User: A site that mixes greasy, polar and charged groups poses a problem: how do you bury the hydrocarbon without leaving the rest short of partners? Here the site is on aspartate carbamoyltransferase from Pseudomonadota, and the binder is a nanobody.

The target sequence: MSQTTHVFERTPDGGVQKVVLKDGADPAQLRLVRQHLQDIGDQFAKGDFSGPETIHGHDMPGLEALRQAKPGEMSVKYADLQNGAQLQFIASRPELIHALHSWIGAQLGDHGKDAVEGHSAHHHSMH

The starting nanobody: QVQLQESGGGLVQAGGSLRLSCAASGNAFGSGFMGWYRQAPGKEREFVAAILISGRTGYADSVKGRFTISRDNAKNTVYLQMNSLKPEDTAVYYCASDLGQYWGQGTQVTVSS

This is the structural model for those sequences.
Amino acid sequence: MSQTTHVFERTPDGGVQKVVLKDGADPAQLRLVRQHLQDIGDQFAKGDFSGPETIHGHDMPGLEALRQAKPGEMSVKYADLQNGAQLQFIASRPELIHALHSWIGAQLGDHGKDAVEGHSAHHHSMH
Amino acid sequence: QVQLQESGGGLVQAGGSLRLSCAASGNAFGSGFMGWYRQAPGKEREFVAAILISGRTGYADSVKGRFTISRDNAKNTVYLQMNSLKPEDTAVYYCASDLGQYWGQGTQVTVSS
């Protein structure tokens, strides 16, 4: 059984990735999850996609478009969750938003039963 | 599909060493987490060590300073060097991808007193 739940949400301006640990997880696992998402966030902010490429291969959907992002066209914000961590991605151009959505689609496929697609677009619409 | 193949388990005297290997195929490095868990009879599976693709590592307190996790990305292989083994380390050791999304078959480590 997986020790984590991955939540991936497409939003109108980007996406959200959450990683939440199962009950009883070792504190060292929580630190690693938070470090991991901080590292991903830092790499995305610098335009460094070497980590995702190594994990998912050179054919990962959306990766080339993400590499072409200019400073200010994409932002990523890290946040702690009580039992995990979150990244929020916001992009200023439609092709970058589509690239993030493609990346999220690949993540949902890669994680199978341990991943869920969230409904943040629904929540945004209701406010 | 992800497949994980473990090796290196066995019987060893207390104070001895073993090196476990886990060869991975497919997208086994999915979220960038690879690690080792263990389960002794009648107990729940517990975290031992994990390594991120960045090289960052984490260890359960019970193995810190004695166990070292490493990875060879070119071979898609993760290693667990186990030194100063104790009878309490006796368990089936499982390689895991993505913090337990995929599991190996397990390899028995038995540490005699």

Model: All structures and binding changes here are computed, and none is confirmed by experiment. Numbering runs sequentially along each chain, without an antibody scheme.

The nanobody's CDR1, CDR2 and framework lie against a target helix bearing Q29, L32, V33, Q35, H36 and D39. CDR3 meets the target's N-terminal S2, Q3 and T4, along with D110 and H111. Each candidate is compared with the working design, the best so far.

User: What happens with S31H and G100D?

Model: Both original residues make backbone hydrogen bonds, S31 to target H36 and G100 to target S2. The candidate underperforms in silico and has no reliable pose. Larger side chains may disturb those close approaches, but either substitution could be responsible.

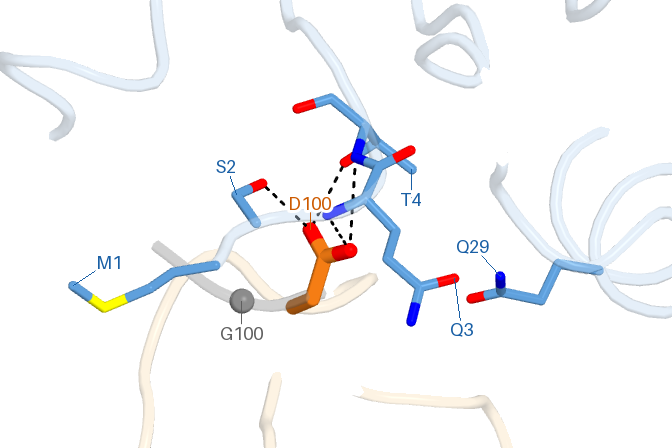
G100D near target S2, Q3 and T4, with the old side chain gray, the new one orange and target residues blue. In every panel, a dashed line is a polar contact in that particular model; a bond that most other predictions lack is treated as absent in the text.

User: And D98G with Q101E, both in CDR3?

Model: D98 only grazes the target, while Q101 hydrogen-bonds to target H111 and the backbone of D110. Predicted binding is weaker, and the placement is too uncertain to read contacts. Glutamate cannot donate hydrogen bonds as glutamine does, and the added glycine may loosen the loop.

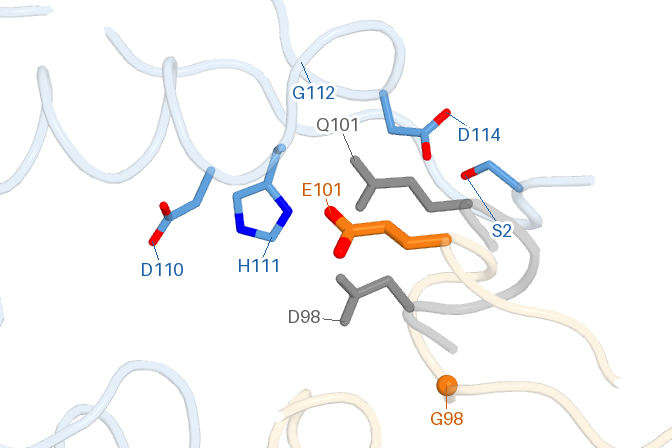
Q101E and D98G with target S2, D110 and H111.

User: How about F29S and G30R in CDR1?

Model: Both original residues just brush target I55. This pair outperforms the start in silico and becomes the working design. S29 has no lasting contact and R30 only skims target P52, so the local contacts don't explain the gain. Elsewhere, binder L99 now meets target V33 and binder W103 meets target Q3, perhaps through a small resettling.

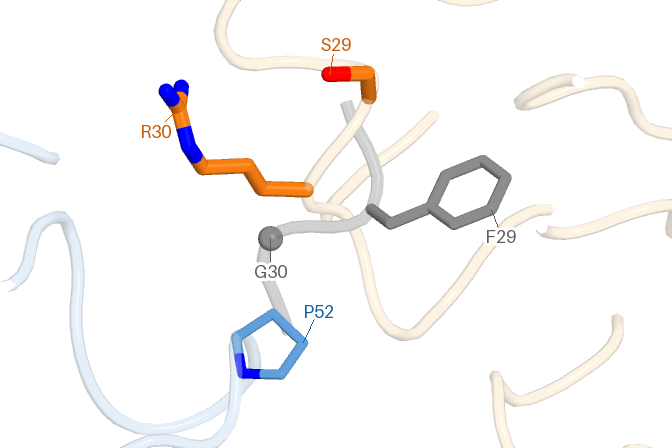
G30R and F29S with target P52, the old binder laid onto the new pose.

User: What do the tyrosines in I53Y and Q101Y do?

Model: I53 now scarcely reaches target E53, and Q101 still bonds to target D110 and H111. Predicted binding is about the same, so the working design stays. Y53 finds no regular partner. Y101 packs against D110 and H111 and bonds to their backbones, apparently an even trade for glutamine.

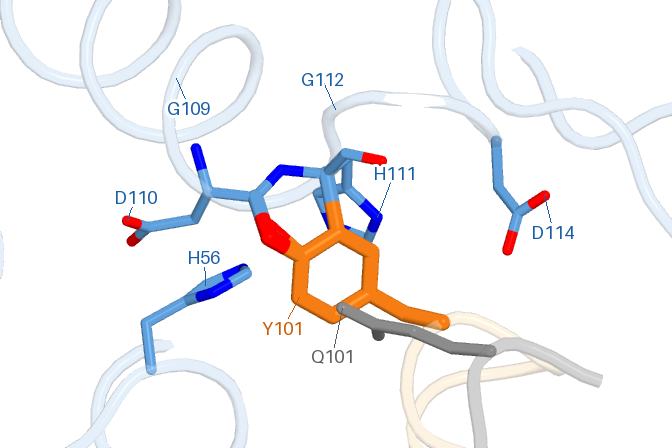
Q101Y beside target D110 and H111.

User: Next, G32D and Y59M?

Model: G32 lightly touches target H36 and E53, and Y59 grazes target A28. The candidate performs on a par in silico and is not kept. D32 rests against H36 while M59 remains marginal. Some packing on target A28, V33 and Q35 disappears, which may offset the new contact.

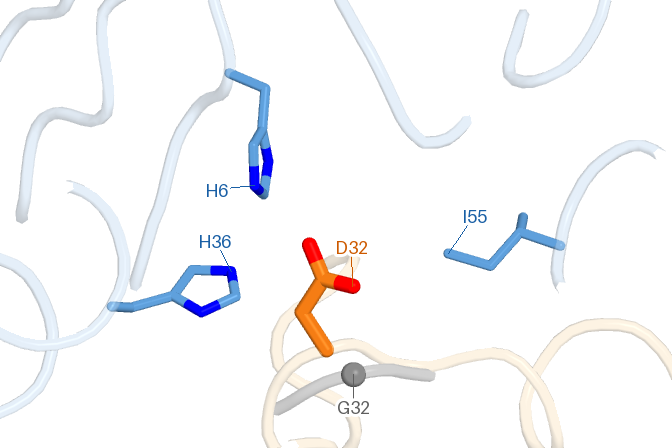
G32D near target H36 and I55, the old binder laid onto the new pose.

User: What about G32Y with D98N?

Model: G32 has only those light contacts, and D98 skims target T4 and H6. The pair is predicted to stabilize the complex, and both substitutions carry forward. Y32 spans target H36, I40 and I55, and binder R30 also settles against I55. A broad ring plausibly covers surface that glycine leaves open. N98 hardly touches the target, though removing a charge could also contribute.

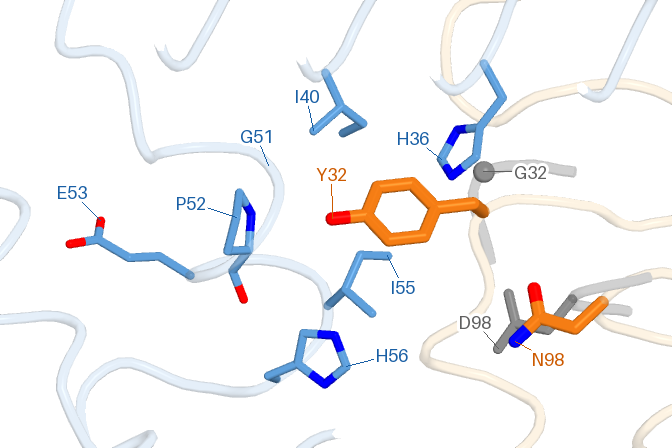
G32Y and D98N with target H36, I40 and I55.

User: How do R56F and L99F fare?

Model: R56 lies against target Q35 and forms a salt bridge with D39. L99 packs on target T4 and pairs its backbone with that of Q3. Predicted binding is stronger, making this the working design.

F56 gives up the salt bridge but covers target L32 and Q35. F99 keeps leucine's contacts and adds target L32 and V33. Binder F47 and A50 also close on L32 as binder F33 withdraws. Burying this greasy patch probably outweighs an ion pair that competes with water, although the two rings share the credit.

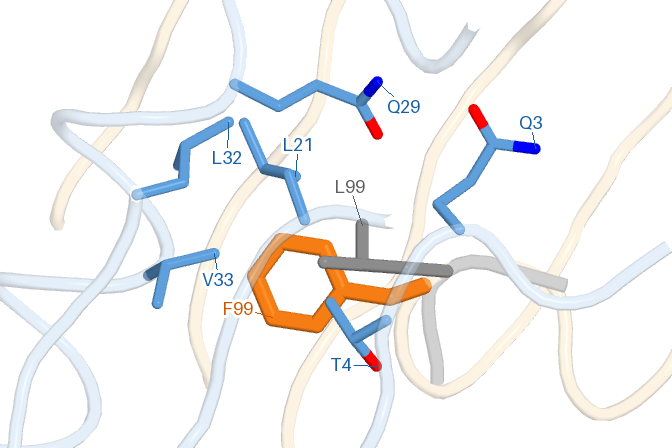
L99F with target Q3, T4, L32 and V33.

User: What if valines go in, as Y32V and F56V?

Model: Y32 currently covers target H36 and I55, and F56 covers target L32 and Q35. The candidate underperforms in silico. V32 retains only H36 and V56 only Q35, suggesting that valine is too short to reach the hydrophobic partners. Binder F47 and A50 also lose target L32, and binder S54 loses its bond to target D39.

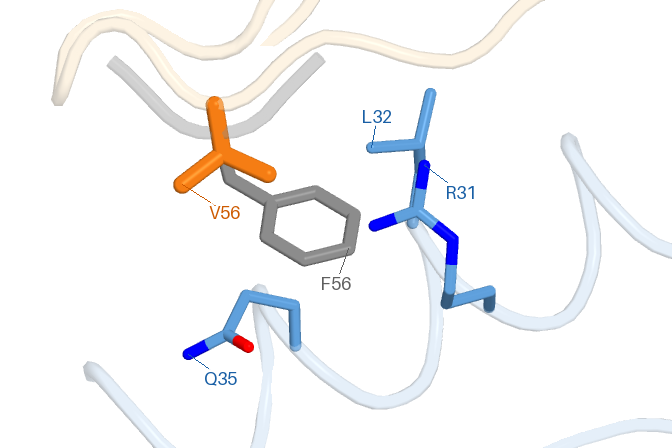
F56V near target L32 and Q35.

User: And moving the arginine, with S29R and R30A?

Model: S29 has no consistent partner, and R30 now just brushes target T54 and I55. Predicted binding is essentially unchanged, and the working design stands. R29 forms a salt bridge with target D110, while A30 makes no steady contact. The cost of shedding water may cancel what the bridge offers.

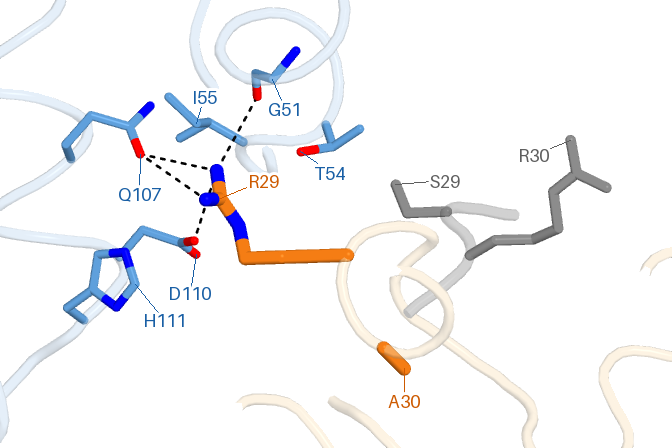
S29R and R30A with target T54, I55 and D110, the old binder laid onto the new pose.

User: What comes of I53M and F56Y?

Model: I53 has no stable contact, while F56 sits on target L32 and Q35. The pair is predicted to leave stability about level and is not adopted. M53 stays unengaged, and Y56 keeps both partners, so either ring seems to serve. The bond from binder G100 to target S2 also drops out, with no evident net cost.

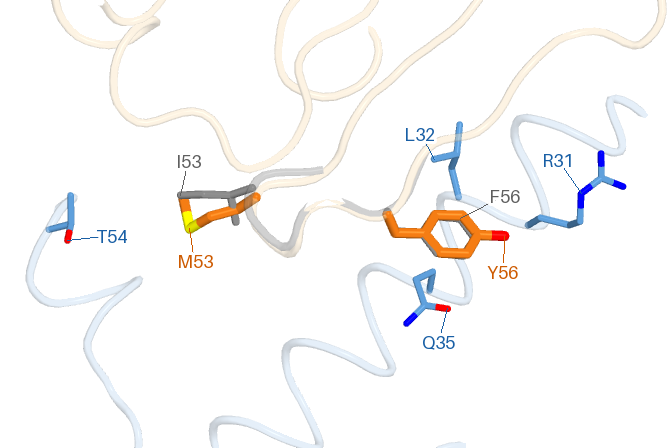
F56Y and I53M with target L32, Q35 and T54.

User: How about F33K and A50L?

Model: Binder F33 now only grazes target Q29 and L32, and A50 packs against that leucine. Predicted binding is much weaker, with no trustworthy pose. Lysine may bring charge too near the greasy patch, or leucine may overfill the space that alanine occupies.

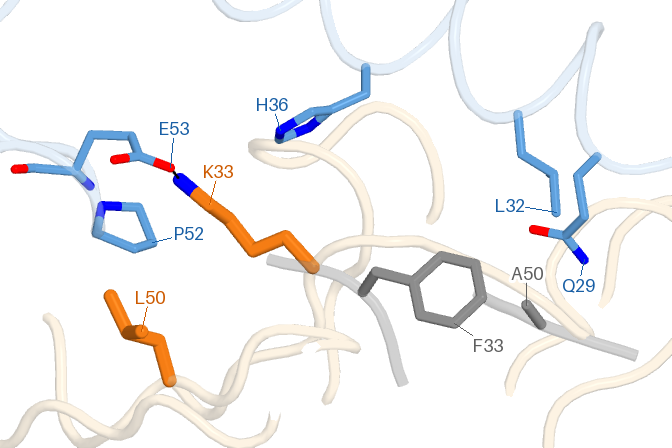
F33K and A50L with target Q29, L32 and H36.

User: What follows from S54D and G100P?

Model: S54 hydrogen-bonds to target D39, and G100 to the backbone of target S2. These substitutions are predicted to destabilize the complex greatly. The nanobody shifts, D54 bonds to target H36 instead, and P100 has no steady contact. Aspartate likely repels D39, while proline restricts the loop and lacks a backbone NH.

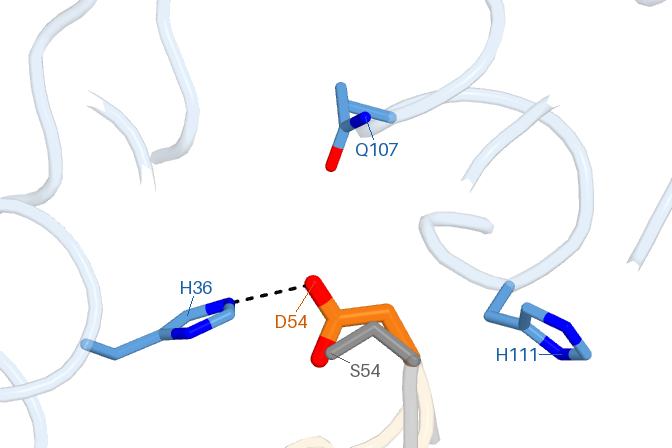
S54D near target H36, the old binder laid onto the new pose.

User: And Y32M with L52A?

Model: Y32 lies on target H36 and I55, and L52 on target L32, Q35 and H36. The candidate underperforms the working design in silico. In a shifted pose, M32 keeps both of tyrosine's partners, but A52 holds only H36. Binder F33 moves onto the helix as binder Y37 and F47 lose packing. The missing leucine bulk is a plausible cause, though methionine may also fit less well than a ring.

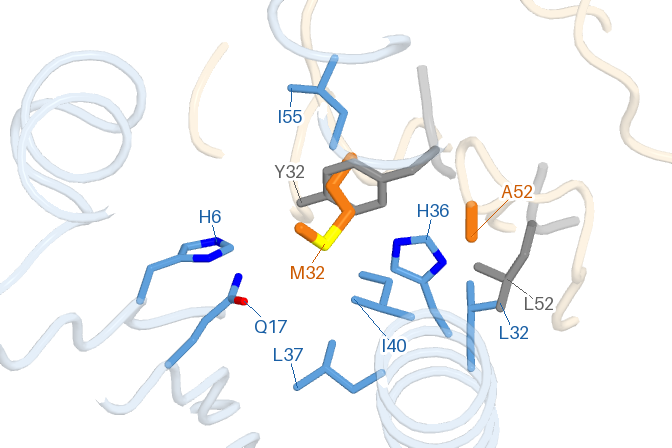
Y32M and L52A with target L32, H36 and I55.

User: What about L52S and S54R?

Model: L52 has those three helix contacts, and S54 its bond to target D39. Predicted binding comes out weaker. R54 gains a salt bridge with D39, but S52 loses steady contact, and binder F47 and A50 come off target L32. The ion pair apparently cannot repay the lost packing.

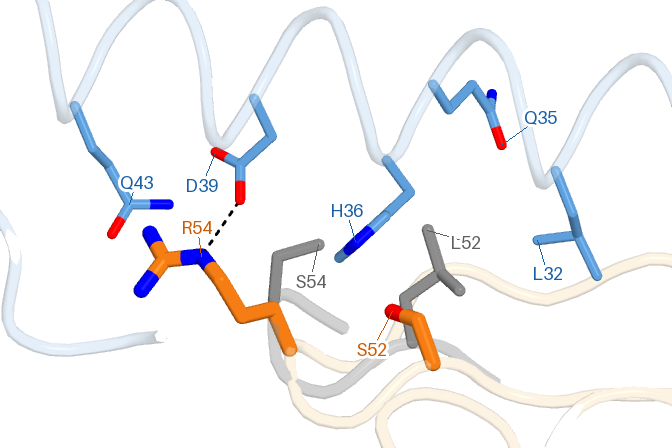
L52S and S54R with target L32, Q35, H36 and D39.

User: Suppose the substitutions are L52F and F56Y?

Model: L52 and F56 both rest on target L32 and Q35, with L52 also on H36. The candidate underperforms badly in silico and yields no dependable pose. Since F56Y is tolerated alongside I53M, suspicion falls on F52, which may crowd the helix or the neighboring ring.

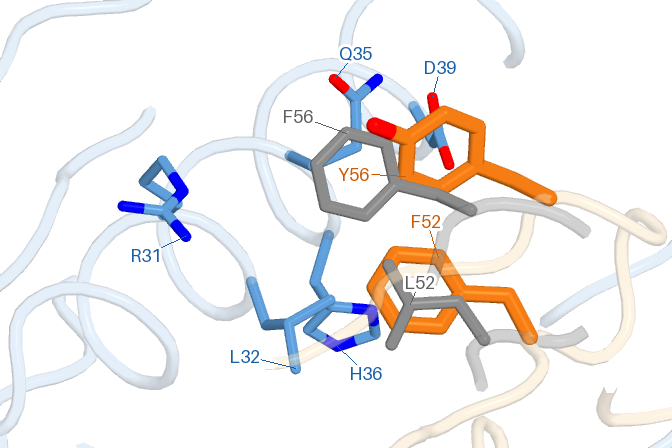
L52F and F56Y with target L32, Q35 and H36.

User: How do Y32S and G100I do?

Model: Y32 covers target H36 and I55, and G100 pairs with the backbone of target S2. Predicted binding is far weaker. The pose moves, with S32 bonding to H36 but missing I55, and I100 just grazing target M1. Binder F99 loses target Q3 and T4. Branched isoleucine may distort CDR3, while serine cannot replace a ring's surface.

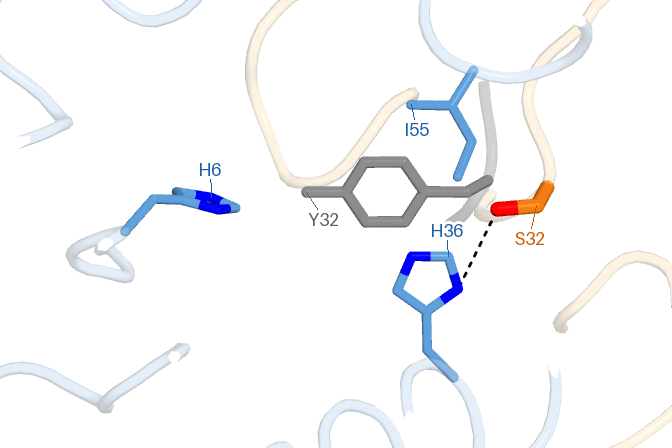
Y32S with target H36 and I55.

User: And F56A with F99Y?

Model: Both phenylalanines pack on target L32. F56 also meets target Q35, while F99 meets T4 and V33 and bonds to Q3. A large destabilization of the complex is predicted. A56 barely reaches the helix, and Y99 keeps the other contacts but loses L32, as do binder F47 and A50. The cluster around that leucine seems to unravel, whether from the missing ring, the added hydroxyl or both.

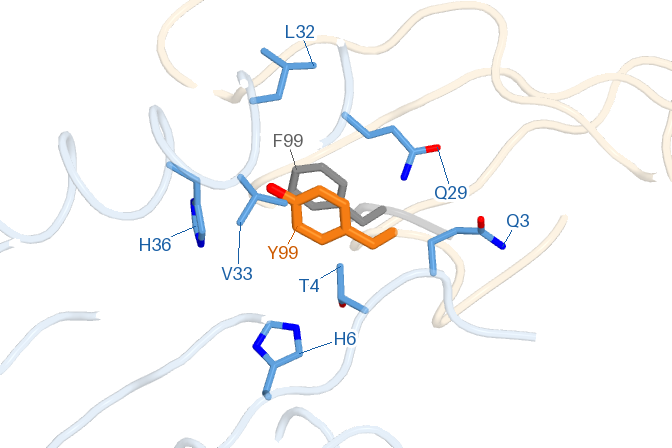
F99Y with target Q3, T4, L32 and V33.

User: Which design is best overall?

Model: The one carrying F29S, G30R, G32Y, R56F, D98N and L99F. It far outperforms the start in silico, with moderate confidence in the modelled interface.

Its sequence: QVQLQESGGGLVQAGGSLRLSCAASGNASRSYFMGWYRQAPGKEREFVAAILISGFTGYADSVKGRFTISRDNAKNTVYLQMNSLKPEDTAVYYCASNFGQYWGQGTQVTVSS

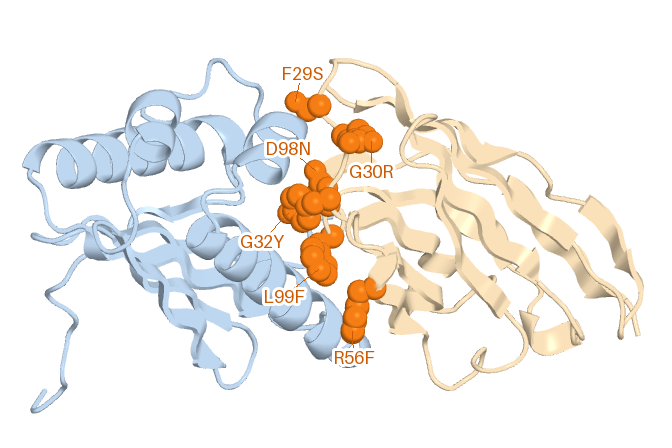
The final complex, with the target pale blue, the binder pale orange and side chains that differ from the start as orange spheres.

User: So what does this target want from a binder?

Model: The predictions favor a hydrophobic enclosure around target L32, built from binder F47, a small A50, a medium-sized L52, an aromatic ring at 56 and phenylalanine at 99. They also favor tyrosine at binder position 32, spanning target H36 and I55. Polar contacts flank this core: binder S54 bonds to target D39, binder Y37 to target Q29, and the backbone of binder F99 and G100 to target Q3 and S2. Binder positions 29, 30 and 53 appear permissive.

Because the substitutions come in pairs, individual blame is tentative. Still, the predictions argue against shrinking binder residues 32, 52 or 56, enlarging 50 or 52, replacing G100, or putting charge at 33 or an acid at 54 or 101. New salt bridges bring no net predicted gain in these candidates, and do not justify giving up packing on the target helix.